A glutamate stands out on one helix of the target, the polar-differentiation response regulator DivK from Lignipirellula cremea. The starting nanobody cradles it with backbone hydrogen bonds from CDR2, while CDR1 and CDR3 cover a hydrophobic patch nearby. All structures and binding outcomes here are computational estimates, and none has been measured.

Target sequence: MPKILLIEDNESNRDLITRYLELFEYEVATATNGWEGLKRIQEEHAGIDLVLMDMNLPELDGWEVARRVKAEEATRGLPIIALTAHAMVGDRERALAAGCDDYATKPIDFPILFSKMESLQSKASI

Starting nanobody: QVQLQESGGGLVQAGGSLRLSCAASGTDAIVLRSGWYRQAPGKQREWVAGIGMLGLTRYADFVKGRFTISRDNAKNTVFLQMNSLKPEDTAVYYCNRVIWRDGEMESPWGKGTQVTVSS

Here is the predicted structure of the unmutated complex.
């Protein structure tokens, strides 16, 4: 089963997203802030298939996490979907400029999110 | 309420083929993913194959190219073509869907169909 790292500081959002991911038969690991998320990526990236990351994280924000992940050769191939609070065109460009592979706006449209996840996973599959 | 019904199981000789079908009824839901699982006596249920919204197919390693999952959206039906069957494929085969309905995600299961592969 694909393993998803969810980086999300809000407990209610983290619980809901985890429950739906698990129902969709993903294995889920979580992080509650940017530093924890970055550390898990750096240490566990070989076992992570995709990252779902809130951009508004405490400590180290999601934009900076994405830049650091994509700057390192060992981790730059790891797909990242940004979870953003706004559906503005600027937010998409900012997420892509930080190195994210796609984005989803809150509140999350789960059929759309799962479609985007499937698209990124098909590109990563051999 | 979504109800799933498997069919196409039965007794077959090793090396033979079967095609399983899984029809759904009572749904106005968006189908996010469909899958096949199997359970042999005394063993845990194991995943066999899946097909996603965009048609991405995935298979368990033990399938090794012998099985093919497909679907017919017009008939709301998912299939598992099983070729080169082995005695170790003997199990009850279950279909499962992940659906989106009225703002919630659900994962209904079929009741299963027996596949028996004789040596």
């Amino acid at each position: 089963m694909p393993k998803i790292l969810l980086i999300e500081d809000n407990e209610s959002n983290r619980d809901l997203i985890t429950r739906y991911l698990e129902l969709f038969e993903y294995e889920v690991a979580t992080a509650t802030n940017g530093w924890e998320g970055l550390k898990r990526i750096q240490e566990e990236h070989a076992g992570i298939d995709l990252v779902l990351m809130d951009m508004n994280l405490p400590e180290l924000d999601g934009w900076e996490v994405a830049r650091r992940v994509k700057a390192e050769e060992a981790t730059r191939g790891l797909p990242i979907i940004a979870l953003t609070a706004h559906a503005m065109v600027g937010d998409r460009e900012r997420a892509l400029a930080a190195g994210c592979d796609d984005y989803a706006t809150k509140p999350i449209d789960f059929p759309i999110l799962f479609s985007k996840m499937e698209s990124l996973q098909s590109k990563a599959s051999i | 309420q979504v109800q799933l019904q498997e069919s196409g199981g039965g007794l077959v000789q090793a090396g033979g083929s079967l095609r399983l079908s899984c029809a759904a009824s009572g749904t106005d839901a968006i189908v996010l993913r469909s899958g096949w699982y199997r359970q042999a006596p005394g063993k845990q249920r194991e995943w066999v194959a899946g097909i996603g919204m965009l048609g991405l197919t995935r298979y368990a390693d033990f399938v090794k190219g012998r099985f093919t999952i497909s679907r017919d959206n017009a008939k709301n039906t998912v299939f598992l073509q099983m070729n080169s069957l082995k005695p170790e494929d003997t199990a009850v085969y279950y279909c499962n869907r992940v659906i989106w309905r009225d703002g919630e995600m659900e994962s209904p299961w079929g009741k299963g169909t027996q596949v028996t592969v004789s040596s």

Numbering runs sequentially along each chain, not by an antibody scheme. Residues named below from 32 to 107 are the binder's, and all others are the target's. The glutamate is Glu118, and the patch comprises Tyr20, Leu23, Phe24, Phe110, Pro111 and Phe114. Each design is made from the best so far, called the parent, and compared with it.

What happens on mutating arginine 58 to tyrosine? This CDR2 arginine rests against the target's Pro2.

Result: The design is predicted to bind better and becomes the parent. Tyr58 lies against both Met1 and Pro2 and hydrogen-bonds to Gln121, while Trp47 gains contact with Glu25 and Val98 with Leu23. The ring probably suits the nonpolar start of the target chain, with its hydroxyl reaching a polar partner.

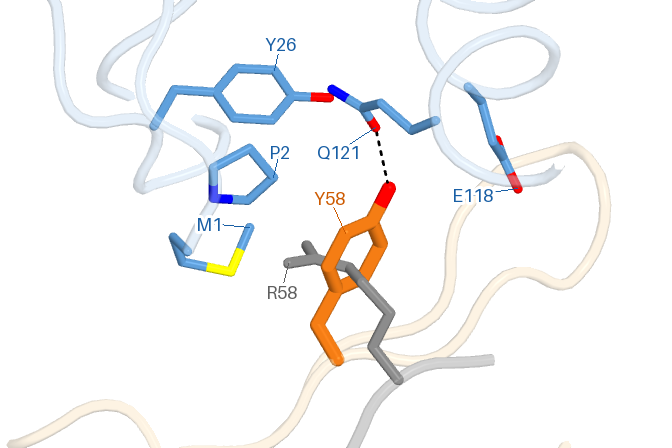
Arginine 58 to tyrosine near the target's Met1, Pro2 and Gln121, with the old side chain gray, the new one orange and target residues blue. Each close-up shows one of several predicted models, with close polar atoms joined by dashes; the discussion ignores those that don't recur across predictions.

How about methionine 105 to isoleucine, in CDR3? The methionine stretches across the target's Tyr20, Leu23, Phe24 and Phe114.

Result: Predicted binding is about the same, and the parent stays. Ile105 touches only Tyr20, which Trp100 no longer contacts. The contacts do not explain why these losses cost so little.

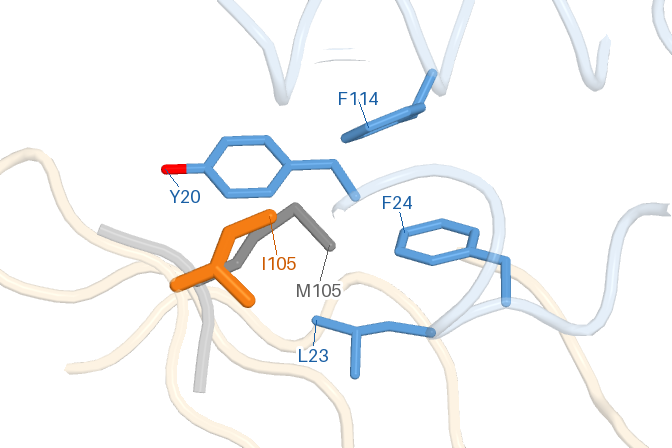
Methionine 105 to isoleucine, with the target's Tyr20, Leu23, Phe24 and Phe114.

What follows from arginine 33 to methionine, glycine 52 to arginine and methionine 53 to arginine? Arg33 in CDR1 lies on the target's Phe24, hydrogen-bonding to its backbone and to Tyr26. In CDR2, Gly52 grazes Glu118, and Met53 touches Ser115 while its backbone bonds to Glu118.

Result: The combination is expected to reduce affinity and is dropped. Met33 touches Phe24 and Glu25 but makes no hydrogen bonds. Arg52 reaches Phe24 and Glu118 and bonds to Tyr26, Arg53 keeps only the backbone bond, and Leu56 slips off Gln121 and Ser122. The new contacts may not repay these losses, though no single mutation can be blamed.

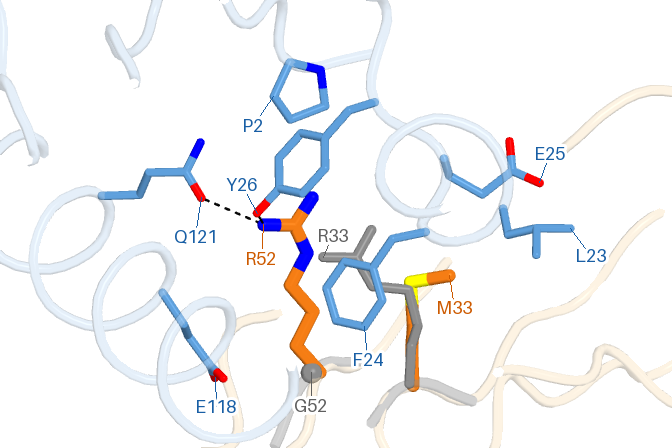
Arginine 33 to methionine and glycine 52 to arginine, near the target's Phe24, Glu25, Tyr26 and Glu118.

Now take leucine 56 to arginine, methionine 105 to tyrosine and serine 107 to aspartate: what do they do together? Leu56 in CDR2 bonds to the target's Glu118 through its backbone and packs against Glu118, Gln121 and Ser122. Met105 spans the hydrophobic patch, and Ser107 in CDR3 just brushes Leu23.

Result: This set is computed to be strongly unfavorable, so the parent stands. Arg56 keeps the old contacts and adds a bond to the Gln121 backbone, and Asp107 remains peripheral. Tyr105 loses Phe24 and Phe114, but isoleucine lost those without penalty, so the cause is unclear.

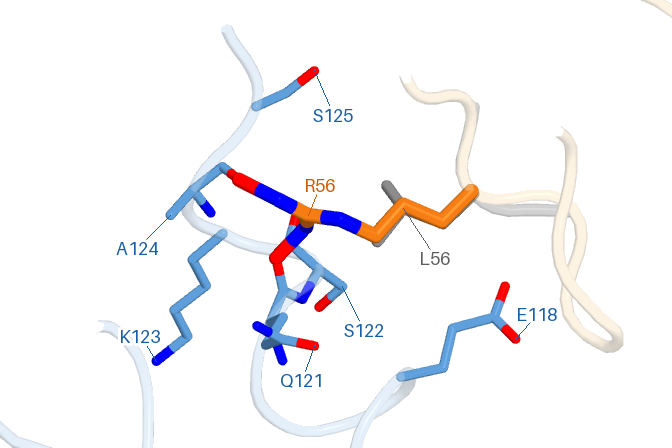
Leucine 56 to arginine beside the target's Glu118, Gln121 and Ser122.

What about leucine 56 to phenylalanine alone? The leucine sits along the target helix at Glu118, Gln121 and Ser122.

Result: The design is predicted to bind much worse and is set aside. Phe56 holds Glu118 and Ser122 but loses Gln121, and nearby Tyr58 loses both Pro2 and its bond to Gln121. The rigid ring seems to disturb its neighbor, so hydrophobicity alone is probably not enough here.

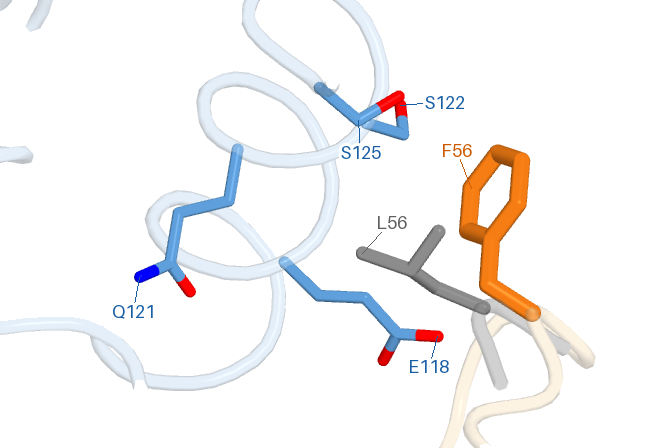
Leucine 56 to phenylalanine, with the target's Glu118, Gln121, Ser122 and Ser125.

How does the binder respond to leucine 54 to methionine, tyrosine 58 to leucine and valine 98 to lysine? Leu54 in CDR2 touches the target's Ser119 and Glu118, bonding to the latter through its backbone. Tyr58 engages Met1, Pro2 and Gln121, and Val98 in CDR3 rests on Leu23 and Phe24.

Result: Affinity is expected to fall sharply, and the parent is retained. The complex cannot be modelled reliably, so new contacts are unknown. Placing a charge against Leu23 and Phe24 is one plausible cost, and removing the tyrosine is another.

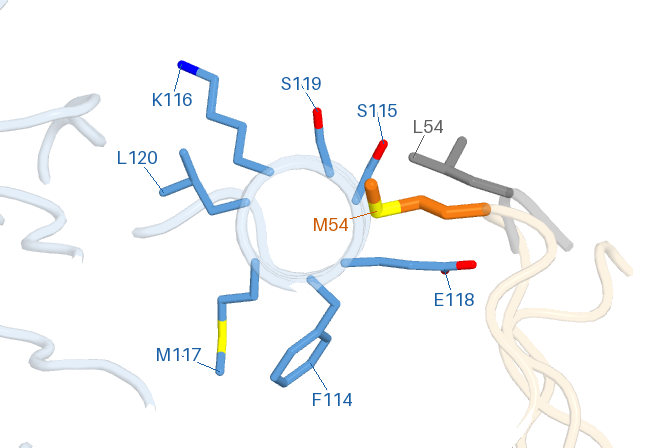
Leucine 54 to methionine, laid onto the parent's pose near the target's Ser115, Glu118 and Ser119.

What would you expect from arginine 33 to phenylalanine, glycine 55 to proline and tyrosine 58 to glutamate? Arg33 bonds to the target's Phe24 backbone and Tyr26, the Gly55 backbone bonds to Glu118, and Tyr58 reaches Met1, Pro2 and Gln121.

Result: The mutations are computed to be highly unfavorable and are discarded. No dependable binding arrangement emerges. Proline has no backbone NH to offer Glu118 and phenylalanine cannot replace arginine's hydrogen bonds, so several losses may compound.

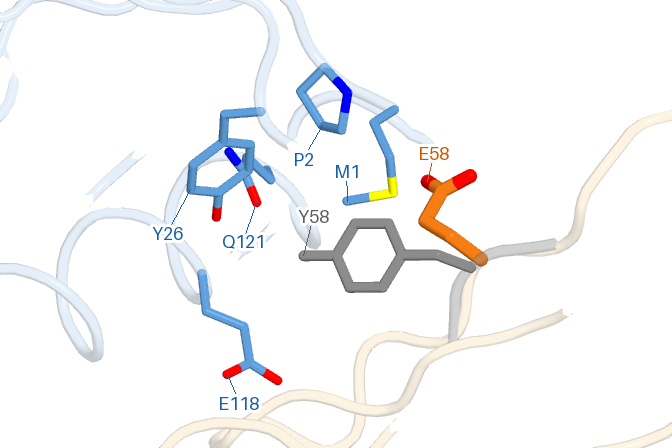
Tyrosine 58 to glutamate, laid onto the parent's pose near the target's Met1, Pro2 and Gln121.

And glutamate 104 to proline? This CDR3 residue only skims the target's Tyr20.

Result: Much worse binding is predicted, leaving the parent in place. Pro104 still skims Tyr20, but the adjacent Met105 loses Leu23 and Phe24. Since isoleucine at 105 gave up those contacts harmlessly, the likelier problem is proline's constraint on the loop backbone.

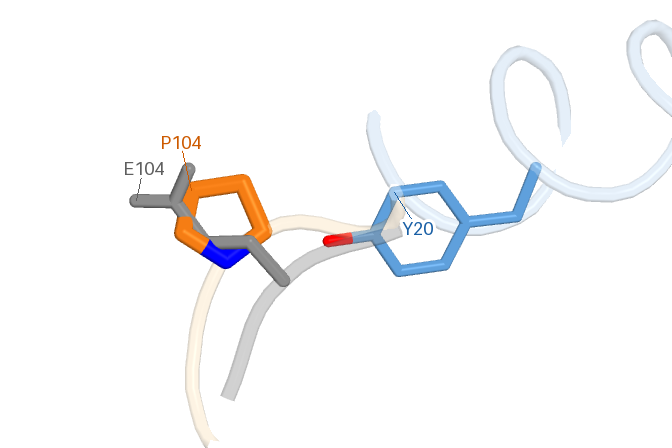
Glutamate 104 to proline beside the target's Tyr20.

What comes of glycine 52 to leucine, leucine 54 to methionine and glutamate 104 to arginine? Gly52 scarcely meets the target's Glu118, Leu54 contacts Glu118 and Ser119, and Glu104 lies at the fringe near Tyr20.

Result: Together these are expected to enhance affinity, and all three pass into the new parent. Leu52 bridges Phe24 and Glu118, Met54 adds Ser115 while preserving the old contacts, and Arg104 has no stable partner. Filling the space beside glycine and extending along the helix may both help, but neither is tested alone.

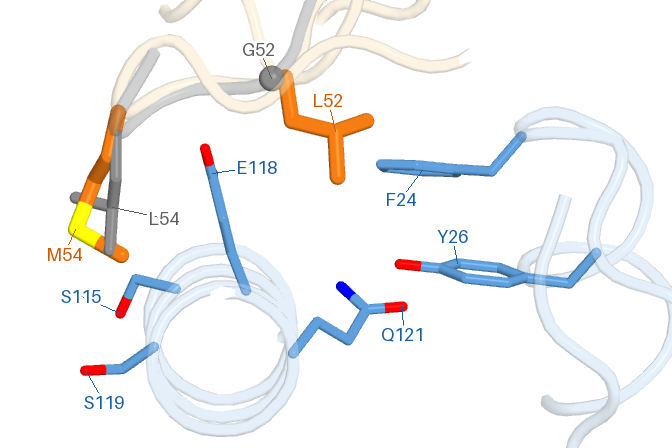
Glycine 52 to leucine and leucine 54 to methionine, near the target's Phe24, Ser115, Glu118 and Ser119.

Next, what of arginine 33 to histidine, leucine 52 to valine and tyrosine 58 to phenylalanine? In this parent, Arg33 lies on the target's Phe24 and bonds to its backbone, Leu52 touches Phe24 and Glu118, and Tyr58 covers Met1 and Pro2.

Result: The design is predicted to bind far worse and goes no further. Its placement on the target is uncertain. Each replacement shortens a side chain, so a combined loss of reach is a possible reason.

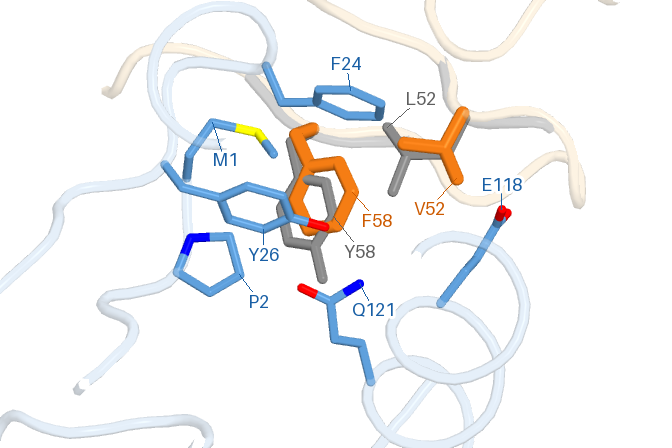
Tyrosine 58 to phenylalanine and leucine 52 to valine, laid onto the parent's pose near the target's Met1, Pro2, Phe24 and Glu118.

Where do leucine 32 to valine and leucine 56 to histidine lead? Leu32 in CDR1 nestles against the target's Phe24, Pro111 and Phe114, and Leu56 against Glu118, Gln121 and Ser122.

Result: The pair is computed to be unfavorable, and the parent remains. Val32 keeps the same partners, whereas His56 retains only Glu118. Met53 gains Pro111, but Arg33 loses its bond to Phe24, Val98 leaves Phe24 and Met105 leaves Leu23. Either mutation could be loosening the fit.

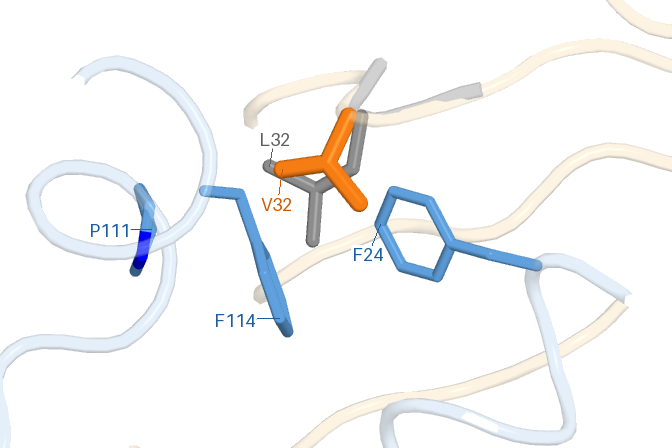
Leucine 32 to valine among the target's Phe24, Pro111 and Phe114.

What is the effect of leucine 32 to phenylalanine, leucine 52 to methionine and methionine 105 to tryptophan? All three original residues touch the target's Phe24. Leu32 also meets Pro111 and Phe114, Leu52 meets Glu118, and Met105 meets Tyr20, Leu23 and Phe114.

Result: A large reduction in affinity is expected, and none is kept. The prediction yields no trustworthy complex. Larger rings converging on an already covered patch may overcrowd it.

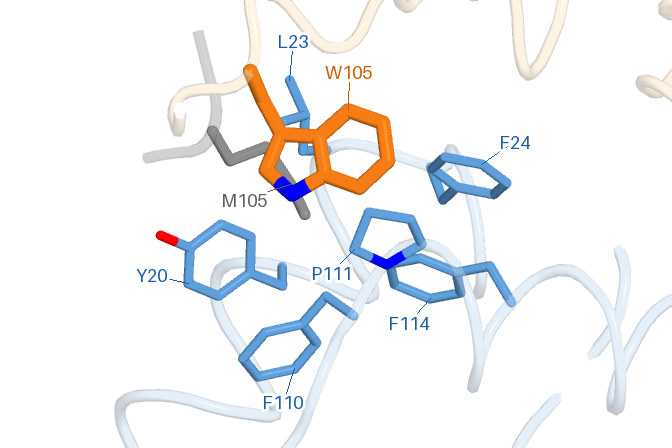
Methionine 105 to tryptophan, with the target's Tyr20, Leu23, Phe24 and Phe114.

How does serine 34 to aspartate fare alongside methionine 105 to isoleucine? Ser34 in CDR1 makes no lasting contact with the target, while Met105 still covers Tyr20, Leu23, Phe24 and Phe114.

Result: Better binding is predicted, and this design becomes the parent. Asp34 also stays clear of the target, and Ile105 touches Tyr20 and Phe114. Arg33 loses its bond to the Phe24 backbone, and Met53 leaves Ser115. These contacts do not account for the gain. Isoleucine alone was neutral in an earlier parent, so the aspartate, the new background or their combination may be responsible.

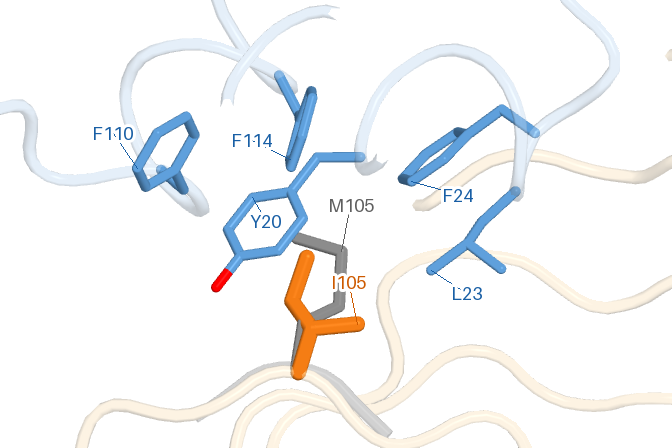
Methionine 105 to isoleucine, with the target's Tyr20, Phe24, Phe110 and Phe114.

What happens with leucine 52 to tyrosine and methionine 53 to leucine? Leu52 sits between the target's Phe24 and Glu118, and Met53 contributes a backbone bond to Glu118.

Result: This pair is computed to be very unfavorable and is not adopted. Tyr52 adds contact with Tyr26 and a bond to the Phe24 backbone, and Leu53 picks up Ser115, while Tyr58 loses Met1. The tyrosine may be too bulky for the space, though the two mutations are not separated.

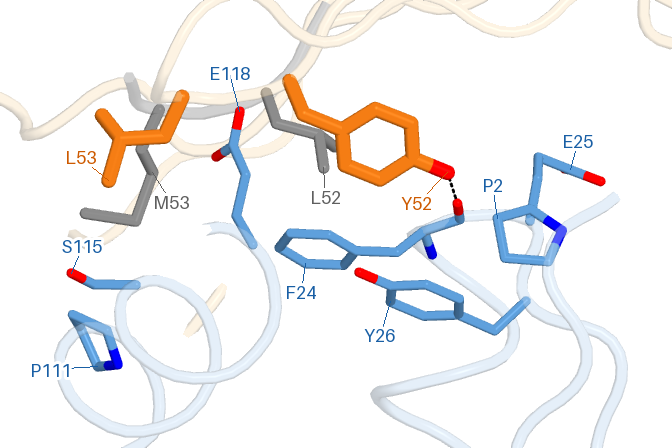
Leucine 52 to tyrosine and methionine 53 to leucine, near the target's Phe24, Tyr26, Ser115 and Glu118.

How do tyrosine 58 to phenylalanine and tryptophan 100 to methionine play out? Tyr58 covers the target's Met1 and Pro2 and bonds to Gln121, and Trp100 in CDR3 lies over Phe110 and Pro111.

Result: The design is predicted to bind worse, so the parent holds. Phe58 keeps its packing but lacks the hydroxyl for Gln121. Met100 retains only Pro111, and Ile105 loses Phe114. Both the missing hydrogen bond and the thinner cover of the patch could contribute.

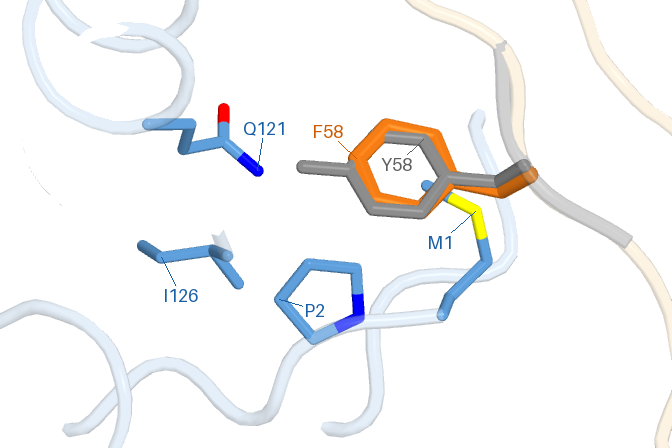
Tyrosine 58 to phenylalanine, with the target's Met1, Pro2 and Gln121.

The best design overall therefore carries Asp34, Leu52, Met54, Tyr58, Arg104 and Ile105. Its interface is modelled with confidence, and it is predicted to bind far better than the starting nanobody.

Final sequence: QVQLQESGGGLVQAGGSLRLSCAASGTDAIVLRDGWYRQAPGKQREWVAGILMMGLTYYADFVKGRFTISRDNAKNTVFLQMNSLKPEDTAVYYCNRVIWRDGRIESPWGKGTQVTVSS

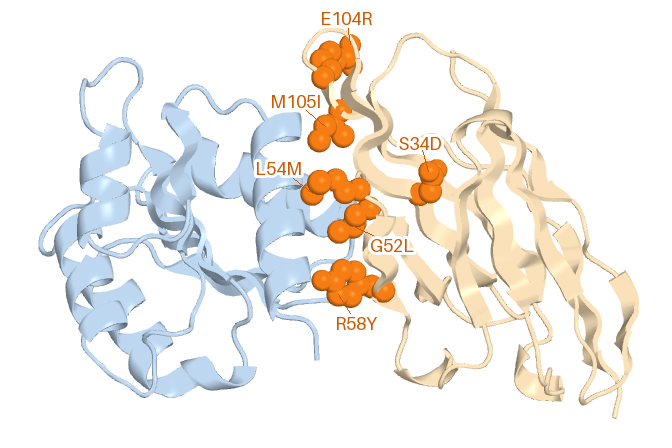
The whole final complex, with the target pale blue, the binder pale orange and side chains that differ from the start as orange spheres.

What, then, does this target want? The predictions favor a CDR2 whose backbone at positions 53 to 56 hydrogen-bonds to the target's Glu118, with Leu52, Met54 and Leu56 packed around it. They favor tyrosine at 58, its ring on Met1 and Pro2 and its hydroxyl toward Gln121. Over the hydrophobic patch, the preferred designs use aliphatic side chains at 32, 98 and 105 and a broad tryptophan at 100. They also retain Arg33 by the Leu23 and Phe24 backbone, and framework Tyr37 and Trp47 at Glu25.

The clearest things to avoid are phenylalanine at 56 and proline at 104, each predicted to be very costly alone. Larger rings at 32, 52 or 105, lysine at 98, proline at 55 and replacement of Arg33 are also suspect, though seen only in combinations. Added contacts do not reliably improve predicted binding, and the models appear to favor side chains that fit without displacing their neighbors.